Target, 3-oxoadipate CoA-transferase from Alphaproteobacteria (possibly one domain of it): MDKRVASTAEALEGVSDGATVLCSGFGGAGFANVLIRALRERGTRNLTLVSNSATHRLSLTHELIEAGLVRKVICSAARGHAPGLSAFEELWKDGKIELVVLPQGTFAECLRAGGAGIPAFYTPSGFGTELAAGKEVRRFGDRDYVLETAIIGDLALVRADVADRWGNLSFRHAQANFGPAMATAAKLTVAEVRVAQAEPIPPAQVQVSGVFVNRVLAVGG

Starting binder, a 64-residue minibinder: MTKEEEKKELIAIARVDLKNIIKLLRGQGVSNEEIIEDFKDDYSDIFDDQSVFDEARDVLLELL

This is the structural model for those sequences.
């Protein structure tokens, strides 16, 4: 089966309002910016955005928020470093957008659990802090644990370096941040890549199996 | 906010991110030439204003 698509419209076909969208990326690397912009232009609304940062400006995730398309953000960093308030912070201040903040390690583990079919897990992270408020707590041995639930998306937008026609992915350097976990954790995974080749990626170079990837869009030259 | 004020904010953010990326990639043995290529790939599509991209590139070169 050839999973290569020719356009952003084809790549995003079937995505509905209300979708939970996993967007890979960290610190300027690994964002599927062409697909993010296409989603913004498509006008799909009431999105739950899952991304490491709610306020990051060196990707195009902020454009979804600025366009009023996002009702909820799940992230590990909700405050910007710039002096003024980001669009997210303004909306949150006004009660117009919902926020869930997880410790970064927990954020990653929730995605991994989603990809593994594990619906929930206990972790000591966040116990005794505001991040544990309203969550189930259970004691194992001499330590208290907080129950966290898996993150599963309707759509994952992942940036990788090379894909083959079966959807196998390889990543370049810092690109691989949250992308591999997110690729496994969604009902529809779309990869934006520099090269989408007809021949197989050498097996030893495959970092995400094509089993998890539904569509591949080449955007790089 | 003016375009010049926005540009200053974006460059300040880029400086923080690029410092972190350089530290990470050097720890993995990635060369300066490869770091520059990664920057071009990661940053080429996110700025509407080419002068912001150019200044971010100048920041990268300064940090290397």
């Amino acid at each position: 089966m050839d999973k290569r698509v020719a356009s952003t419209a084809e790549a995003l076909e079937g995505v509905s309002d209300g979708a939970t969208v996993l967007c890979s990326g960290f610190g300027g690397a690994g964002f599927a910016n062409v697909l993010i912009r296409a989603l913004r232009e498509r006008g799909t609304r009431n999105l739950t955005l899952v991304s490491n940062s709610a306020t990051h400006r060196l990707s195009l995730t902020h454009e979804l928020i600025e366009a009023g398309l996002v009702r909820k953000v799940i992230c590990s960093a909700a405050r910007g470093h710039a002096p003024g308030l980001s669009a997210f912070e303004e909306l949150w201040k006004d009660g117009k957008i919902e926020l869930v903040v997880l410790p970064q390690g927990t954020f990653a583990e929730c995605l991994r659990a989603g990809g593994a079919g594990i619906p929930a897990f206990y972790t000591p992270s966040g116990f005794g802090t505001e991040l544990a408020a309203g969550k189930e707590v259970r004691r194992f041995g001499d330590r208290d644990y907080v129950l966290e639930t898996a993150i599963i998306g309707d759509l994952a937008l992942v940036r990788a370096d090379v894909a083959d026609r079966w959807g196998n992915l390889s990543f370049r350097h810092a690109q691989a941040n949250f992308g591999p976990a997110m690729a496994t954790a969604a009902k529809l995974t779309v990869a934006e890549v520099r090269v989408a080749q007809a021949e197989p990626i050498p097996p030893a170079q495959v970092q995400v199996s094509g089993v998890f990837v539904n569509r591949v869009l080449a955007v790089g030259g | 906010m003016t375009k010049e004020e926005e540009k200053k904010e974006l460059i300040a953010i880029a400086r923080v991110d690029l410092k972190n990326i350089i530290k990470l990639l050097r720890g993995q043995g990635v060369s300066n030439e490869e770091i520059i290529e990664d920057f071009k790939d990661d940053y080429s599509d996110i700025f509407d204003d080419q002068s912001v991209f150019d200044e971010a590139r100048d920041v990268l070169l300064e940090l290397l």

The site is made mostly of target loops, which carry F26 to A29, H56 to L58, G80 to P83 and R172 to Q175. Binder helix 1 lies against target R57 and L58, while the aspartates of helix 2 face target R37, R159 and R172 together with an adjoining loop. All structures and binding effects here are inferred by computation, not observed. Each variant is built on, and compared with, the parent sequence, meaning the best binder found up to that point.

## Variant 1

With E6W+A14Y, predicted binding is weaker. In helix 1, W6 rests against target R57 but cannot form the salt bridge that E6 makes, and Y14 reaches target L58 more fully than alanine. Binder D17 also loses its hydrogen bond to target H56. The added aromatic surface seems not to repay the polar losses.

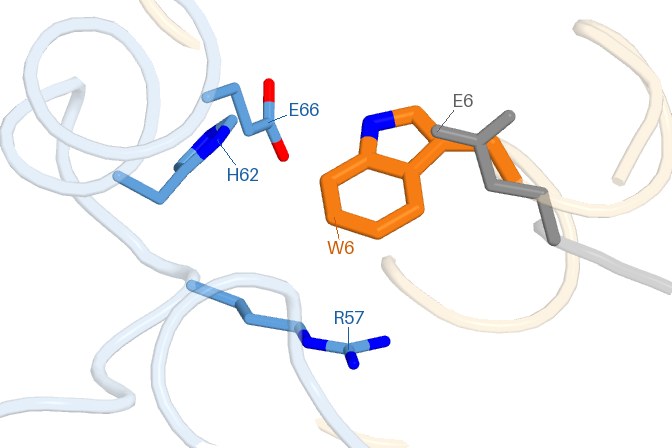
E6W near target R57, H62 and E66, with the old side chain gray, the new one orange and target residues blue. These views use one predicted model apiece and draw its polar contacts as dashes; the text goes by what most predictions agree on, which may be fewer bonds.

## Variant 2

The modelled interaction gets weaker with I21M+I46E. In helix 2, I46 sits against target N33, L58, S59 and L60, whereas E46 keeps only L58. A carboxylate beside these leucines is a plausible cost. M21 in helix 1 also gives up a faint contact with target G27, so the blame may be shared.

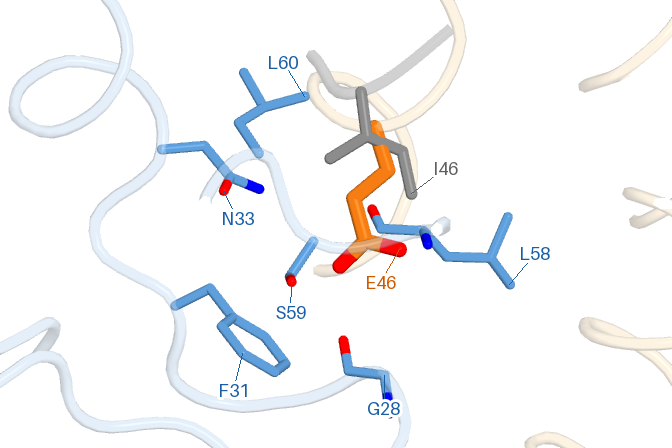
I46E with target N33, L58, S59 and L60.

## Variant 3

I46V+S51D leaves predicted binding about the same. The shorter valine stays on target L58 and S59 while letting go of N33 and L60. Position 51, in helix 3, has no lasting hold on the target with either residue. A smaller nonpolar side chain appears tolerable at 46, and the parent sequence stays unchanged.

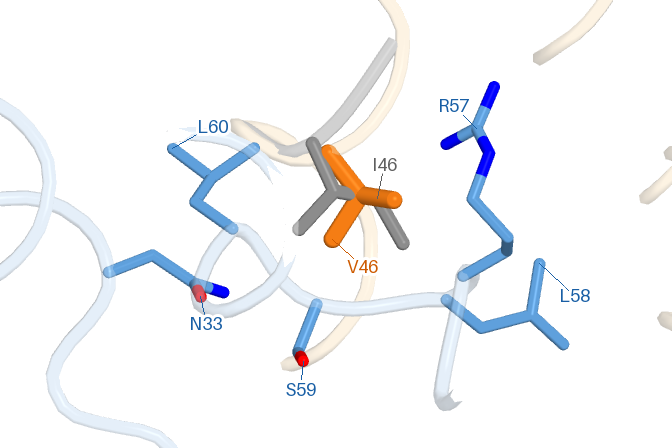
I46V with target N33, L58, S59 and L60.

## Variant 4

Predicted binding is weaker for I13S+A14Q+L24M, all in helix 1. I13 covers target R57 and L58, but the small serine meets only target A82. Q14 gains contact with target L58 and M24 with target F26, while binder E6 loses its salt bridge. Position 13 may need more reach than serine offers.

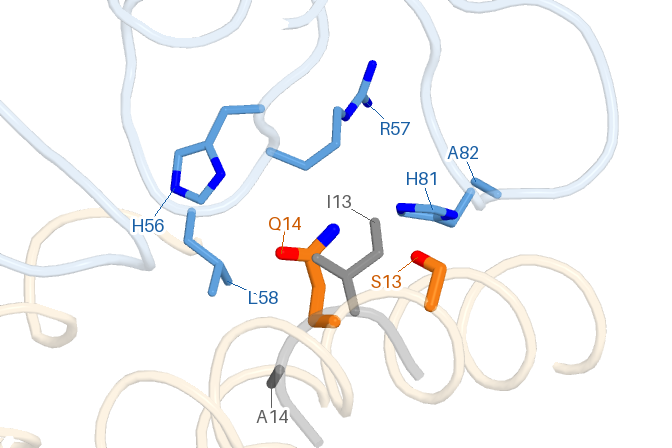
I13S and A14Q with target H56, R57, L58 and A82.

## Variant 5

E6Y+L10F+Y43F makes the modelled interaction weaker. Y6 trades the salt bridge with target R57 for a hydrogen bond, and F10 leans on that arginine as leucine does. In helix 2, F43 keeps target L58 and adds G28, but binder D42 slips off target A29. As in variant 1, an aromatic ring at 6 accompanies a loss, though it is never tested alone.

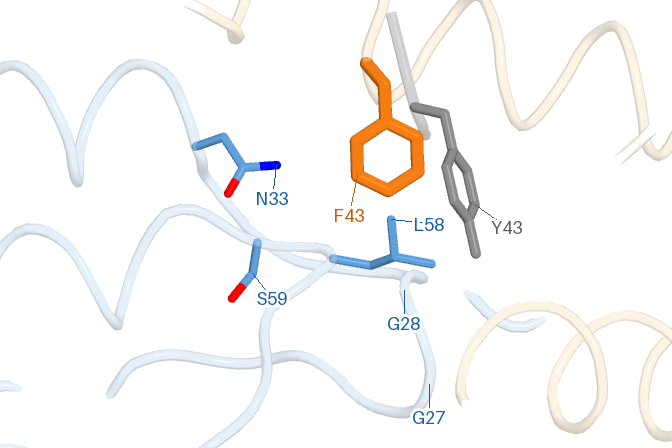
Y43F with target G27, G28 and L58.

## Variant 6

Predicted binding is much weaker with V30L+D38I. In the parent sequence, loop residue V30 touches target H173, and D38 in helix 2 forms a salt bridge with target R172 and a hydrogen bond with H173. Isoleucine's side chain can make neither bond, which is the likelier problem. The variant cannot be placed reliably on the target, so its contacts are unknown.

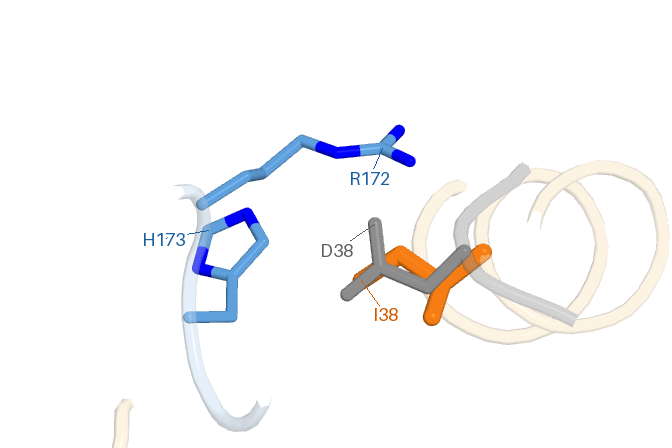
D38I with target R172 and H173.

## Variant 7

For E37L+D38S, the modelled interaction gets much weaker. L37 loses the glutamate's glancing contact with target R172. S38 hydrogen-bonds to that arginine but has no charge to pair with it and no longer holds target H173. Binder D42 picks up a salt bridge to R172, which apparently cannot make up the difference.

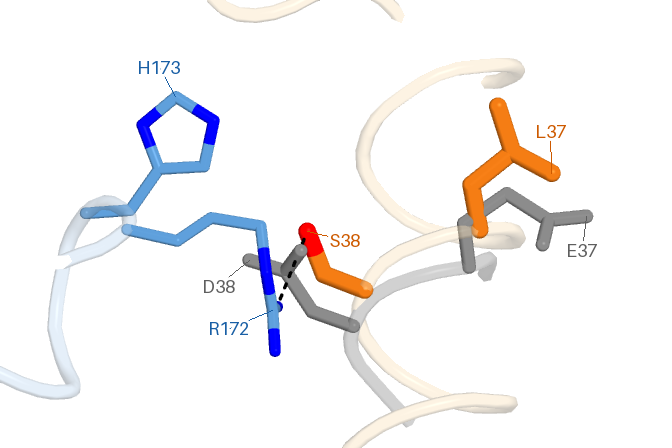
D38S and E37L with target R172 and H173.

## Variant 8

With E9L+I13E+D17Q, predicted binding is stronger. Along helix 1, L9 lies against target R57, where E9 only grazes target A82 and P83. E13 keeps the isoleucine's contacts with target R57 and L58 and extends to H56 and A82. Q17 retains the hydrogen bond to target H56 and now rests against it too.

Binder V16 and I21 also gain target H81 and F26, respectively. A broader fit along the helix may explain the result, although no one substitution can be credited. The gain comes despite losing the salt bridge from binder E6 to target R57, so that pair looks dispensable. This variant becomes the parent sequence.

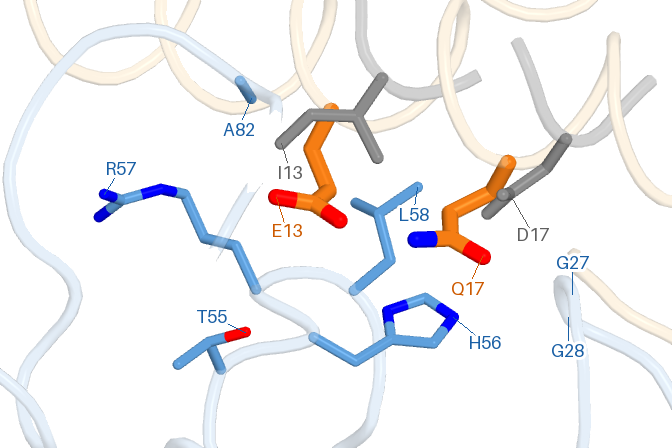
I13E and D17Q with target G27, H56, R57, L58 and A82.

## Variant 9

E13Y+D38N makes predicted binding much weaker. Tyrosine puts a bulky ring where E13 fits among target H56, R57, L58 and A82. Asparagine has the shape of D38 but lacks the charge that pairs with target R172. Either could be responsible, and the modelled complex is too uncertain to show new contacts.

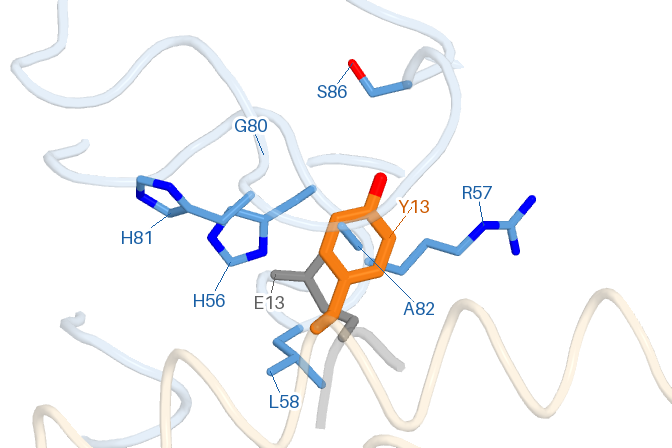
E13Y with target H56, R57, L58 and A82.

## Variant 10

The modelled interaction gets much weaker with Q28L+E34M+D38E. L28 only brushes target H173 and A174, as glutamine does, and M34 stays against H173. E38 preserves both the salt bridge to target R172 and the hydrogen bond to H173, so the contacts do little to explain the drop. The longer acid may fit less well, or the other substitutions may carry the cost.

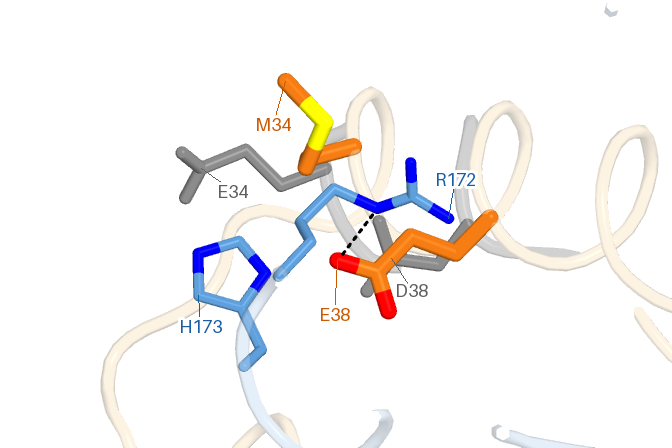
D38E and E34M with target R172 and H173.

## Variant 11

Predicted binding is much weaker for A12G+D38S. Glycine removes the contact between position 12 and target P83 and may loosen helix 1. S38 hardly reaches target R172 or H173, and binder D41 loses its salt bridge to target R159. Serine at 38 now accompanies a large loss alongside different partner substitutions, which points toward the missing aspartate.

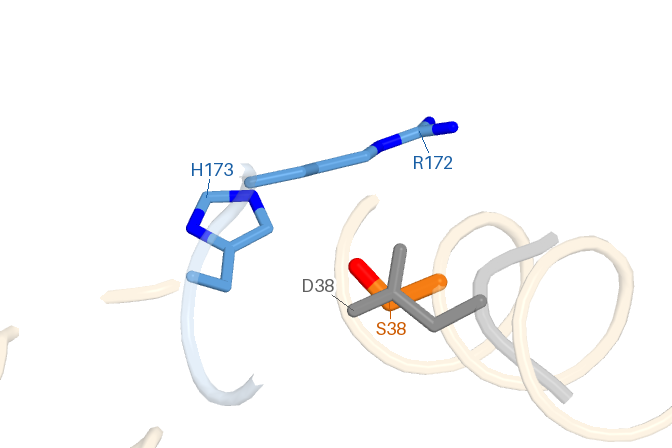
D38S with target R172 and H173.

## Variant 12

With K40P+I46V, the modelled interaction gets stronger. V46 settles against target L58 and L60, which I46 only skims in this parent sequence. Position 40 in helix 2 stays clear of the target before and after. Farther away, binder E13 leaves target R57, meets G80 and H81, and hydrogen-bonds to the H81 backbone.

Proline usually strains a helix, and here it might adjust how the binder sits. I46V brings no gain in variant 3, but the background and partner substitution differ, so the credit remains unclear. Both substitutions enter the parent sequence.

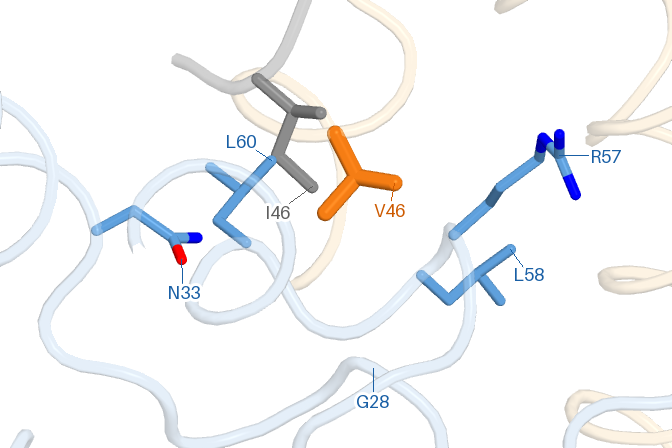
I46V with target N33, L58 and L60.

## Variant 13

Predicted binding is essentially unchanged by L9M+L25V, both in helix 1. M9 keeps target R57 and A82 but drops P83, and V25 touches target H173 and A174 just as leucine does. These positions seem to accept similar nonpolar side chains. Neither substitution is carried forward.

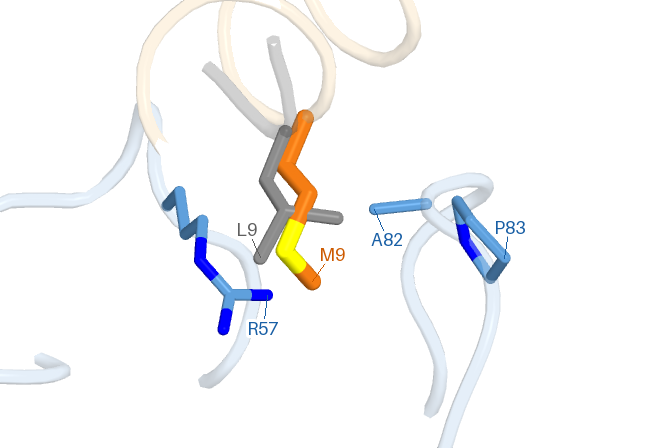
L9M with target R57, A82 and P83.

## Variant 14

N20Q+I21V+E34Y gives much weaker predicted binding. Each new residue keeps its predecessor's target partners: F26 for Q20, F26 and G27 for V21, and H173 for Y34. The losses lie elsewhere, as binder L9 leaves target R57 and binder E13 loses target G80 and its hydrogen bond to the H81 backbone. Helix 1 may have shifted, but the local contacts do not show why.

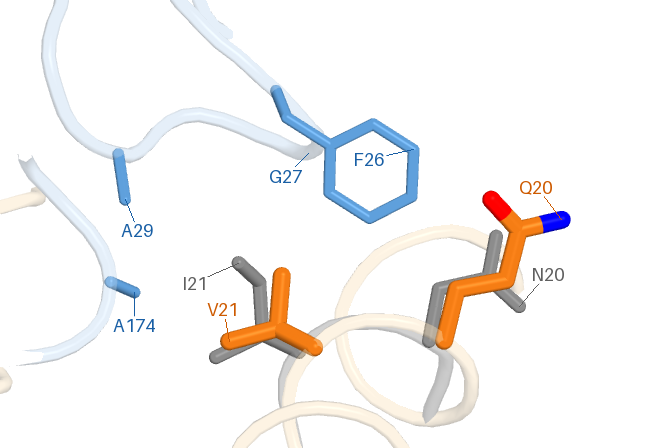
I21V and N20Q with target F26 and G27.

## Variant 15

The modelled interaction gets much weaker with D38Y+D45V. Y38 lies against target R172 and R194, without the aspartate's salt bridge or its hydrogen bond to target H173. Also in helix 2, V45 removes a negative charge near target E192, adds contact with target V34 and keeps a backbone hydrogen bond to target R37. That seemingly helpful change may be outweighed by the loss of D38.

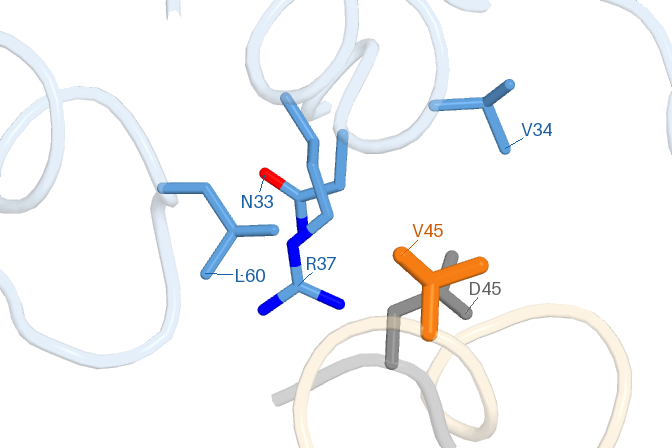
D45V with target N33, V34 and R37.

## Variant 16

For M1F+F47L, predicted binding is much weaker. F1 loses the methionine's marginal contact with target R57. In the loop after helix 2, F47 rests on target L58, which the smaller leucine scarcely reaches. Binder E13 also loses its hydrogen bond to the target H81 backbone. The ring at 47 may help seat the binder, though its effect is not isolated.

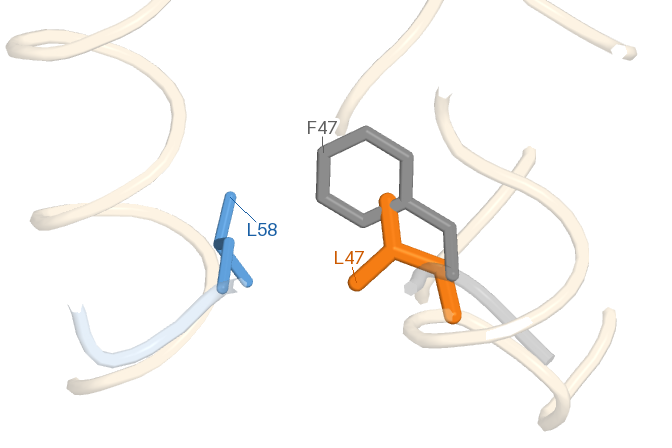
F47L with target L58.

## The final design

The best design is variant 12, which carries E9L+I13E+D17Q+K40P+I46V. Its predicted binding is much stronger than that of the starting binder, and its interface is modelled with confidence.

Final binder: MTKEEEKKLLIAEARVQLKNIIKLLRGQGVSNEEIIEDFPDDYSDVFDDQSVFDEARDVLLELL

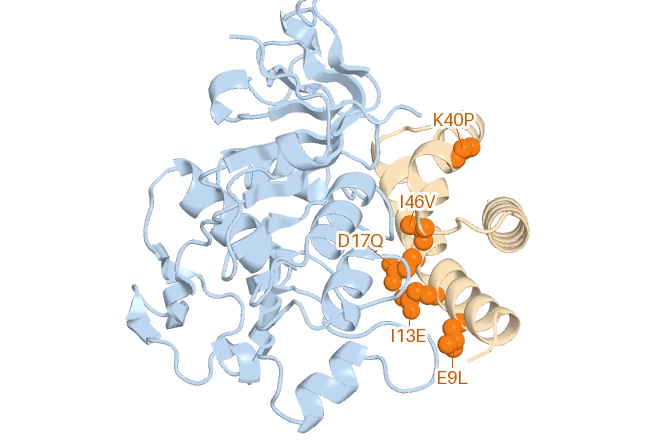
The whole final complex, with the target pale blue, the binder pale orange and side chains that differ from the start as orange spheres.

## What this target wants from a binder

The predictions favor an aspartate at binder position 38, pairing with target R172 and hydrogen-bonding to H173. Every variant that replaces it has much weaker predicted binding, even with glutamate, although each includes other substitutions. Binder D41, D42 and D48 add salt bridges to the target's arginines at 159, 172 and 37.

Around target L58, the predictions favor nonpolar cover from binder L10, a valine or isoleucine at 46, and phenylalanine at 47. Along helix 1 they favor leucine or methionine at 9 against target R57, glutamate at 13 bonding to the target backbone at H81 and A82, and glutamine at 17 beside target H56. Binder I21, L24 and L25 extend the nonpolar face across target F26, H173 and A174. Proline at 40 belongs to the favored combination without touching the target.

Besides replacing D38, the changes to avoid are a charge at 46, serine or tyrosine at 13, aromatic rings at 6 and a smaller side chain at 47. These cautions are tentative, because each comes from substitutions modelled in combination.